Researcher: A phenylalanine stands out from a helix at this site on the target, a bacterial DUF2019 domain-containing protein. The binder is an antibody Fv.

Target: MTIDEIKIAYRMHATAHGKATMTGDYKAANRSHDELVALVPVMRSFGEAGTAALRELTEDADEAVVCWSATHLLASDEGKALGALEPLARKPGPIGFNAKMVIQQWKKGELPLP

Starting binder: VH: QVQLVQSGAEVKKPGESVKVSCKASGYTYTPYYIHWVRQAPGQGLEWMGWINYKYLSTQYNEKFKGRVTITADKSTSTAYMELSSLRSEDTAVYYCARQDWTGLYWGQGTTVTVSS VL: DIQMTQSPSSLSASVGDRVTITCKASQNIDNFFAWYQQKPGKAPKLLISSASTLQSGVPSRFSGSGSGTDFTLTISSLQPEDFATYFCQQDKDFVITFGQGTKVEIK

Predicted structure:
Amino acid sequence: MTIDEIKIAYRMHATAHGKATMTGDYKAANRSHDELVALVPVMRSFGEAGTAALRELTEDADEAVVCWSATHLLASDEGKALGALEPLARKPGPIGFNAKMVIQQWKKGELPLP
Amino acid sequence: QVQLVQSGAEVKKPGESVKVSCKASGYTYTPYYIHWVRQAPGQGLEWMGWINYKYLSTQYNEKFKGRVTITADKSTSTAYMELSSLRSEDTAVYYCARQDWTGLYWGQGTTVTVSS
Amino acid sequence: DIQMTQSPSSLSASVGDRVTITCKASQNIDNFFAWYQQKPGKAPKLLISSASTLQSGVPSRFSGSGSGTDFTLTISSLQPEDFATYFCQQDKDFVITFGQGTKVEIK
């Protein structure tokens, strides 16, 4: 896969995960979760281009895309990742809840990343 | 639509331990907390701690630290709370509750009676 | 710890009455706040999330308002099935604190 194809797939799965979470479709949410996690090693294989792709995704219009990409960016660029997550964590709803949880787990040193 | 089913009532003696189970249906990899809350007869609700299903991390109310252990088995979607060195004042209904962005969704409760 | 103080501890009311219950947090909790109803022998049931969002299946006579430190639950016209104990709850930072409860009794 090219880095552009990976970004498209990442955005698609993050958006699908956000939608499935809102509707309570846990099977679809689990599938999207697994697809996103599987993309992380592929992105990492691109080195800095993969990290740059995650940074770009943290600026997406879809807050689910921002939350997922910022989560995966934490180990590579903590400042950029937290800068994207903290505003989300103040919002009500499932994206804000997830962002708040990610920040908590990261600060405890207990966030397992793929 | 989330259902939480807890294990049955327990009668214990002081100094013993109790382990209560809480099985959930329909859970996802999406981060949820399972909280344990107890209610002594005629009393309010007392938070004991939580476990995060996704990451299996825990946090405990300091009052119970050292006596309470919260665990989970993701393959069976079951959380457990074990309270050791039981005292008569631990007599209560023990609830598990799932937390999502809207609040707590409660199990039916498990009555634990501690008497000599 | 964030303390939640409910008022009143109990009240007596008749069917059709307007009932108001308040809850005060010891520090700002934004809207990380919920109301629960508990009937004897039953687990608490979520009524209102995020201070004001009515849960599915909860009658429209229930409403919640407030943010920050001061929160209110209102029952516009009390029904026989509304006699219960009501708890407020905060979950800012995932540490949970409950109010002591408000028992609503038939007059």

Modeller: Every structure and binding outcome here is computed rather than measured. Numbering runs sequentially along each chain. Binder residues are marked heavy or light; all others are the target's.

Researcher: Take heavy p.Tyr32Trp + heavy p.Asn52Arg. Both original residues graze Met101, and the asparagine also brushes Gln105. Is the effect on affinity enhancing, neutral or detrimental?

Modeller: Detrimental, by prediction, so the parent sequence, our best so far, stays. Neither new side chain can be placed reliably, which leaves the cause unclear.

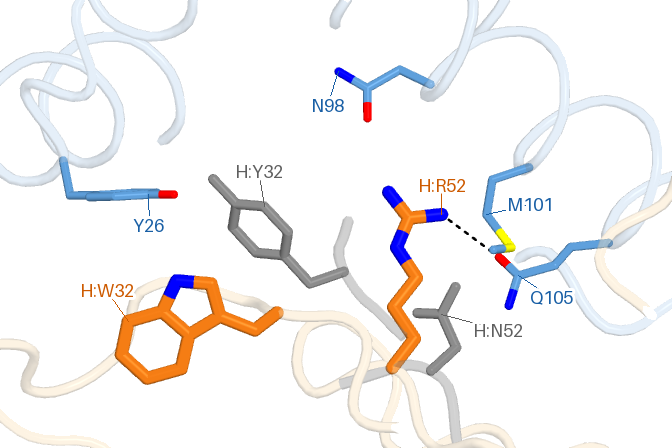
Heavy p.Tyr32Trp + heavy p.Asn52Arg near Met101 and Gln105, with old side chains gray, new ones orange and target residues blue. Dashes in these pictures mark polar contacts in a single prediction; the text follows the consensus of the predictions, so the two can differ.

Researcher: Heavy Tyr29 lies against Asn30, His33 and Asp34, its backbone hydrogen-bonded to Asn30. Heavy Ser57 hydrogen-bonds to Gln105 and touches Glu110. Would heavy p.Tyr29Phe + heavy p.Ser57Gln hurt binding?

Modeller: Yes, it's predicted to hurt badly, and the mutant is dropped. Both new placements are uncertain. Glutamine may be too long for the serine's space, but either replacement could be responsible.

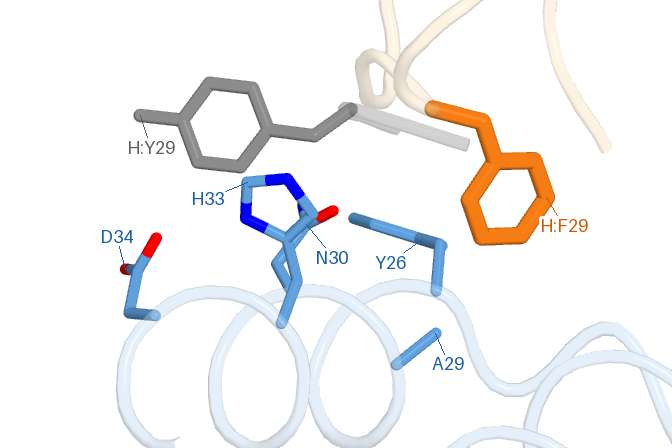
Heavy p.Tyr29Phe beside Asn30, His33 and Asp34.

Researcher: Consider heavy p.Trp50Tyr + heavy p.Trp101Tyr. The first tryptophan rests on Gln104, the second on Thr21, Gly93, Pro94 and that phenylalanine, Phe97. Does this raise, lower or preserve binding?

Modeller: It raises predicted binding greatly and becomes the parent sequence. Heavy Tyr50 hydrogen-bonds to Gln104, while heavy Tyr101 keeps every partner but Thr21. Elsewhere, hydrogen bonds form from heavy Ser57 to Glu110 and from light Asn31 to Arg90's backbone. Smaller rings may let the loops settle closer, though neither replacement earns individual credit.

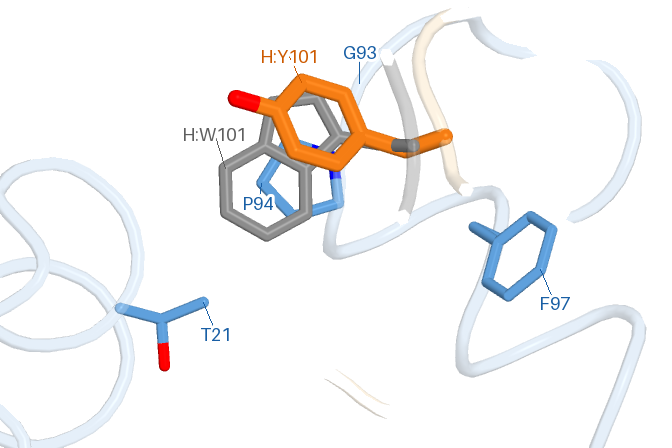
Heavy p.Trp101Tyr with Thr21, Gly93, Pro94 and Phe97.

Researcher: Heavy Asn52 only skims Met101 and Gln105, and light Lys92 has no lasting contact. Does heavy p.Asn52Leu + light p.Lys92Glu hold the target more firmly than the parent sequence?

Modeller: Yes, more firmly in the model, and both carry forward. Heavy Leu52 nestles against Met101 and Gln105, while light Glu92 just reaches Lys100. Leucine plausibly suits the greasy methionine, and glutamate the nearby positive charge.

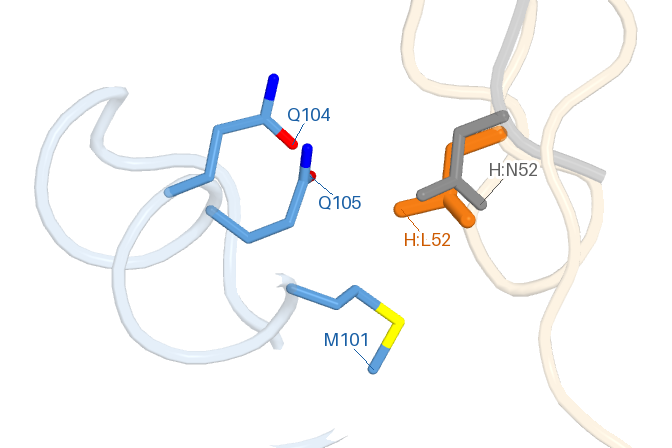
Heavy p.Asn52Leu near Met101, Gln104 and Gln105.

Researcher: Heavy Tyr33 contacts Phe97, Met101 and Gln104, hydrogen-bonding to the last; light Glu92 grazes Lys100. Classify heavy p.Tyr33Phe + light p.Glu92Lys: enhancing, neutral or detrimental?

Modeller: Detrimental to computed affinity, so neither is kept. Heavy Phe33 retains Phe97 and Met101 but loses Gln104, and light Lys92 still grazes Lys100. The missing hydroxyl, repulsion between lysines, or both could explain it.

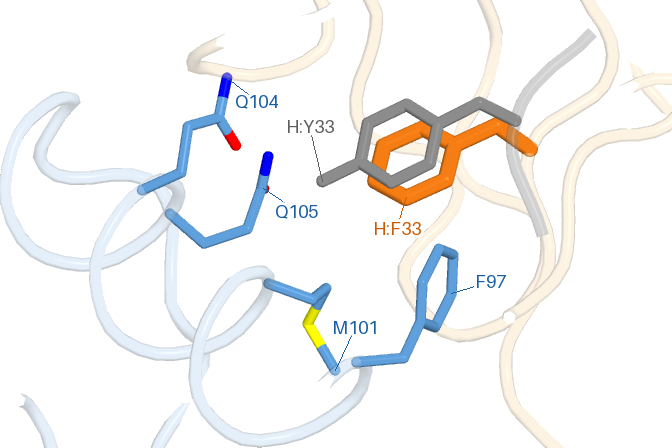
Heavy p.Tyr33Phe with Phe97, Met101 and Gln104.

Researcher: Heavy Tyr27 leans on Tyr26. Heavy Tyr29 now touches Thr21, Gly24 and Tyr26, hydrogen-bonding to the backbone of the first two. Would heavy p.Tyr27Phe + heavy p.Tyr29Asn hurt?

Modeller: No, no real effect is predicted, and the parent sequence stays. Heavy Phe27 scarcely reaches Tyr26, and heavy Asn29 has no stable partner. These contacts apparently contribute little.

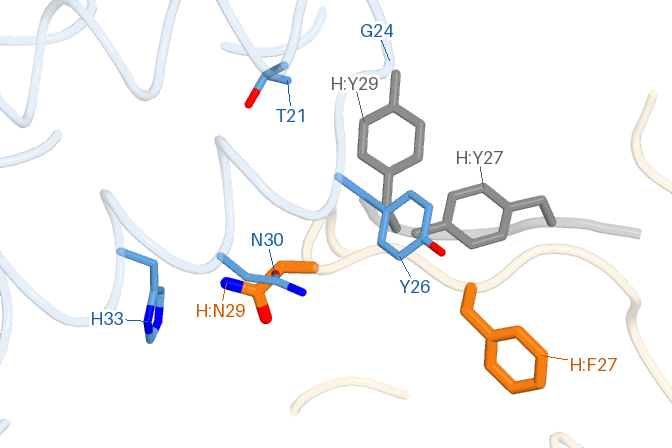
Heavy p.Tyr27Phe + heavy p.Tyr29Asn near Thr21, Gly24 and Tyr26.

Researcher: Consider light p.Phe94Leu. The original ring sits among Phe97, Lys100, Met101 and Gln104. Does this raise, lower or preserve binding?

Modeller: It lowers predicted binding sharply and is discarded. Leucine touches the same residues, so its contacts alone don't explain the loss, although heavy Tyr29 also shifts. A broad aromatic ring may fill this space better than a branched chain.

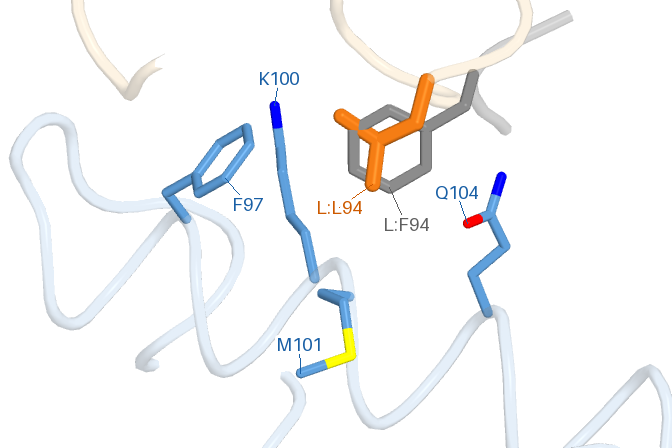
Light p.Phe94Leu among Phe97, Lys100, Met101 and Gln104.

Researcher: Heavy Tyr101 covers Gly93, Pro94 and Phe97. Does heavy p.Tyr101Arg leave the target bound more firmly?

Modeller: No, less firmly, as modelled, so tyrosine stays. Arginine keeps only Pro94. This largely nonpolar patch probably suits a flat ring better than a flexible, charged chain.

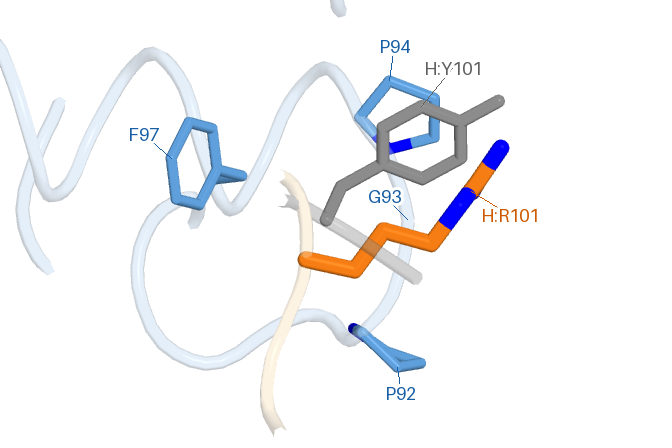
Heavy p.Tyr101Arg beside Gly93, Pro94 and Phe97.

Researcher: Light Glu92 brushes Lys100, and light Phe94 meets Phe97, Lys100, Met101 and Gln104. Is light p.Glu92Gln + light p.Phe94Leu enhancing, neutral or detrimental?

Modeller: Detrimental in the prediction, and it is set aside. Light Gln92 hydrogen-bonds through its backbone to Lys100, while light Leu94 misses Phe97. The drop is smaller than with leucine alone, so glutamine may partly compensate for the lost ring.

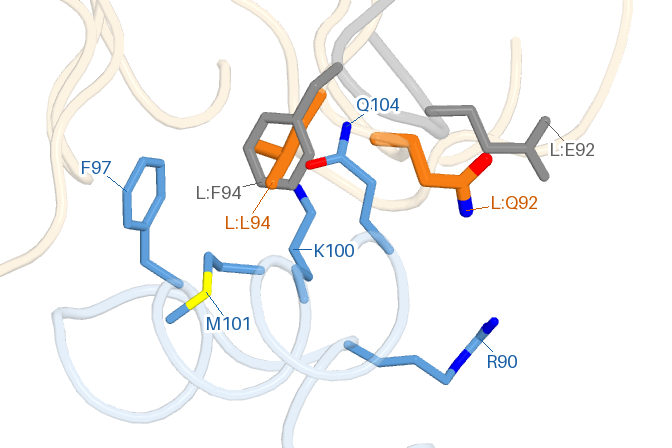
Light p.Glu92Gln + light p.Phe94Leu near Arg90, Phe97 and Lys100.

Researcher: Heavy Tyr33 still rests against Phe97, Met101 and Gln104, with its hydrogen bond to Gln104. Would heavy p.Tyr33Phe alone hurt?

Modeller: Yes, it's expected to weaken binding, so it isn't adopted. The ring keeps Phe97 and Met101 but again loses Gln104. This isolates the hydroxyl, whose value probably lies in bonding to that glutamine's amide.

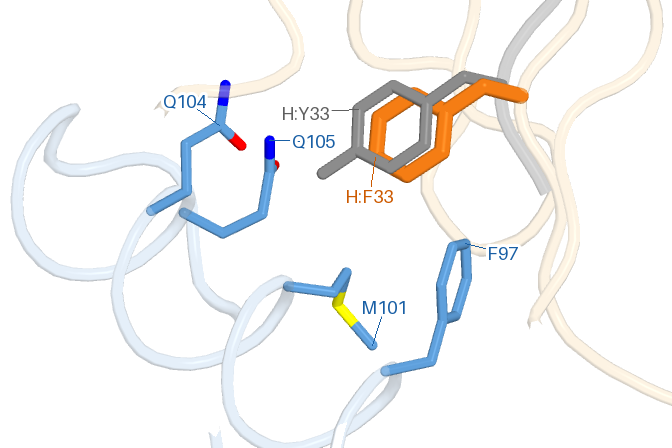
Heavy p.Tyr33Phe beside Phe97, Met101, Gln104 and Gln105.

Researcher: Consider heavy p.Ser57Leu + light p.Glu92Arg. The serine now hydrogen-bonds to Gln105, Lys108 and Glu110; the glutamate skims Lys100. Is binding raised, lowered or preserved?

Modeller: Lowered greatly, by prediction, and the parent sequence stands. Heavy Leu57 merely touches Glu110, and light Arg92 skims Lys100. Leucine's side chain cannot hydrogen-bond, a likely cost, while arginine may add charge repulsion.

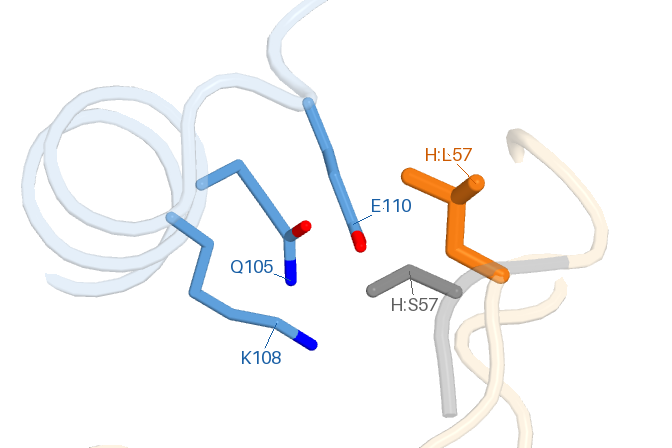
Heavy p.Ser57Leu with Gln105, Lys108 and Glu110.

Researcher: With that serine still bonded to Gln105, Lys108 and Glu110, does heavy p.Ser57Phe give a firmer hold?

Modeller: No, the computed hold is far weaker, so serine remains. The ring lies against Glu110 and Pro112 without those hydrogen bonds, and neighbouring heavy Tyr55 loses Gln105. This polar corner seems to want a small hydrogen-bonding side chain.

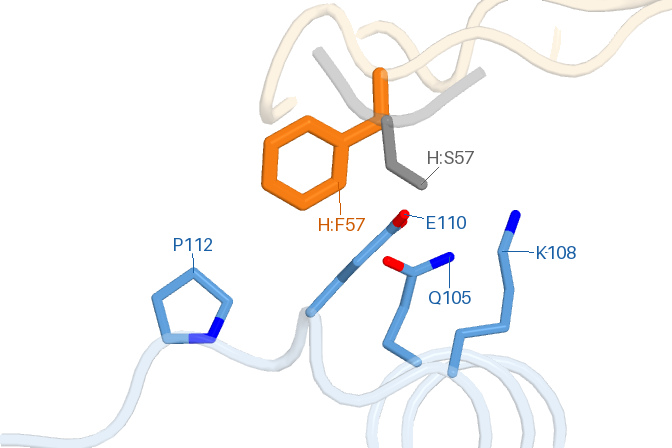
Heavy p.Ser57Phe near Gln105, Lys108, Glu110 and Pro112.

Researcher: Light Asp91 makes a salt bridge and a backbone hydrogen bond with Lys100. Classify light p.Asp91Gln: enhancing, neutral or detrimental?

Modeller: Enhancing, the prediction says, and this becomes the parent sequence. Light Gln91 hardly touches Lys100, but light Glu92 gains a backbone hydrogen bond to it and a salt bridge with Arg90. Removing one of two adjacent acids may let the other take a better position.

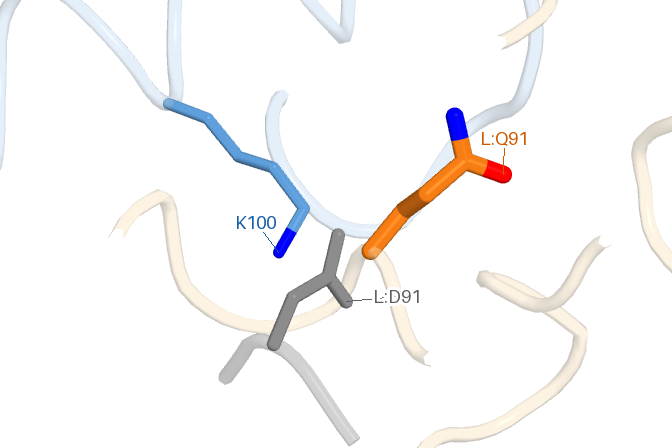
Light p.Asp91Gln beside Lys100.

Researcher: Heavy Tyr50 hydrogen-bonds to Gln104 and Lys108, and light Phe94 contacts Phe97, Lys100, Met101 and Gln104. Would heavy p.Tyr50Met + light p.Phe94Leu hurt?

Modeller: Yes, a large loss is predicted, and neither is retained. Heavy Met50 finds no consistent partner. Light Leu94 keeps only Met101 and Gln104, adding a backbone hydrogen bond to the latter, while heavy Tyr33 loses its own bond there. Leucine alone is already costly, so methionine's share is uncertain.

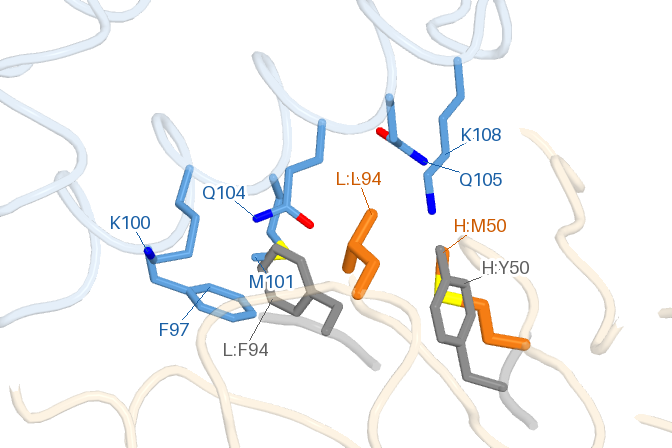
Heavy p.Tyr50Met + light p.Phe94Leu around Phe97, Met101, Gln104 and Lys108.

Researcher: Consider light p.Asp30Lys + light p.Phe32Gln. The aspartate forms a salt bridge with Arg90, and the phenylalanine lies against Arg90 and Lys100. Does this raise, lower or preserve binding?

Modeller: It lowers modelled binding and is dropped. Light Lys30 makes no lasting contact, light Gln32 hydrogen-bonds to Lys100, and light Glu92 loses its salt bridges with Arg90 and Lys100. Reversing a charge and removing a ring could each loosen the grip on these basic residues.

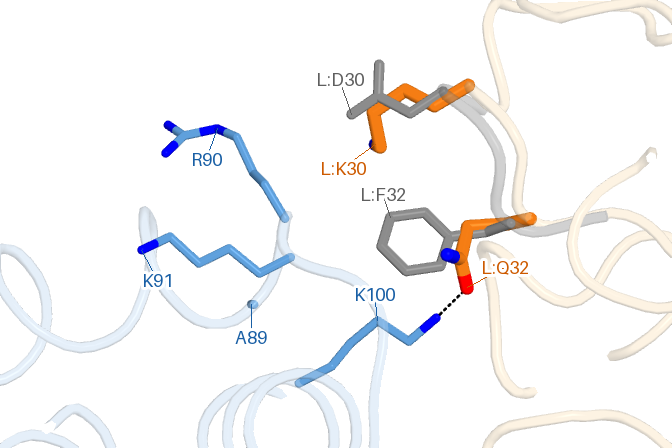
Light p.Asp30Lys + light p.Phe32Gln near Arg90 and Lys100.

Researcher: Which design comes out best?

Modeller: The one carrying heavy p.Trp50Tyr + heavy p.Asn52Leu + heavy p.Trp101Tyr + light p.Asp91Gln + light p.Lys92Glu. Its predicted binding is far better than the starting design's, and its interface is confidently modelled.

Final binder: VH: QVQLVQSGAEVKKPGESVKVSCKASGYTYTPYYIHWVRQAPGQGLEWMGYILYKYLSTQYNEKFKGRVTITADKSTSTAYMELSSLRSEDTAVYYCARQDYTGLYWGQGTTVTVSS VL: DIQMTQSPSSLSASVGDRVTITCKASQNIDNFFAWYQQKPGKAPKLLISSASTLQSGVPSRFSGSGSGTDFTLTISSLQPEDFATYFCQQQEDFVITFGQGTKVEIK

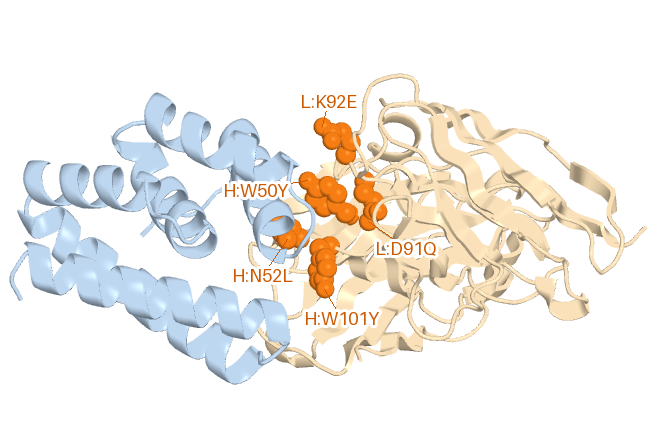
The whole final complex, target pale blue and binder pale orange, with side chains that differ from the start as orange spheres.

Researcher: What does this target want from a binder?

Modeller: The predictions favor aromatic rings around Phe97: light Phe94, heavy Tyr33 and heavy Tyr101, with heavy Leu52 against nearby Met101. They favor hydroxyls along the polar stretch, with heavy Tyr33 and heavy Tyr50 reaching Gln104, and small heavy Ser57 bonding to Gln105 and Glu110. Facing Arg90 and Lys100, they favor the acids light Asp30 and light Glu92, alongside light Phe32 and neutral light Gln91.

Single replacements support the choices at heavy 33, 57 and 101 and light 91 and 94; the others rest on paired changes. Heavy 27 and 29 appear more tolerant. The predictions argue against bulk at heavy 57, losing the hydroxyl at heavy 33, leucine at light 94, arginine at heavy 101 and, less certainly, positive charge at light 30 or 92.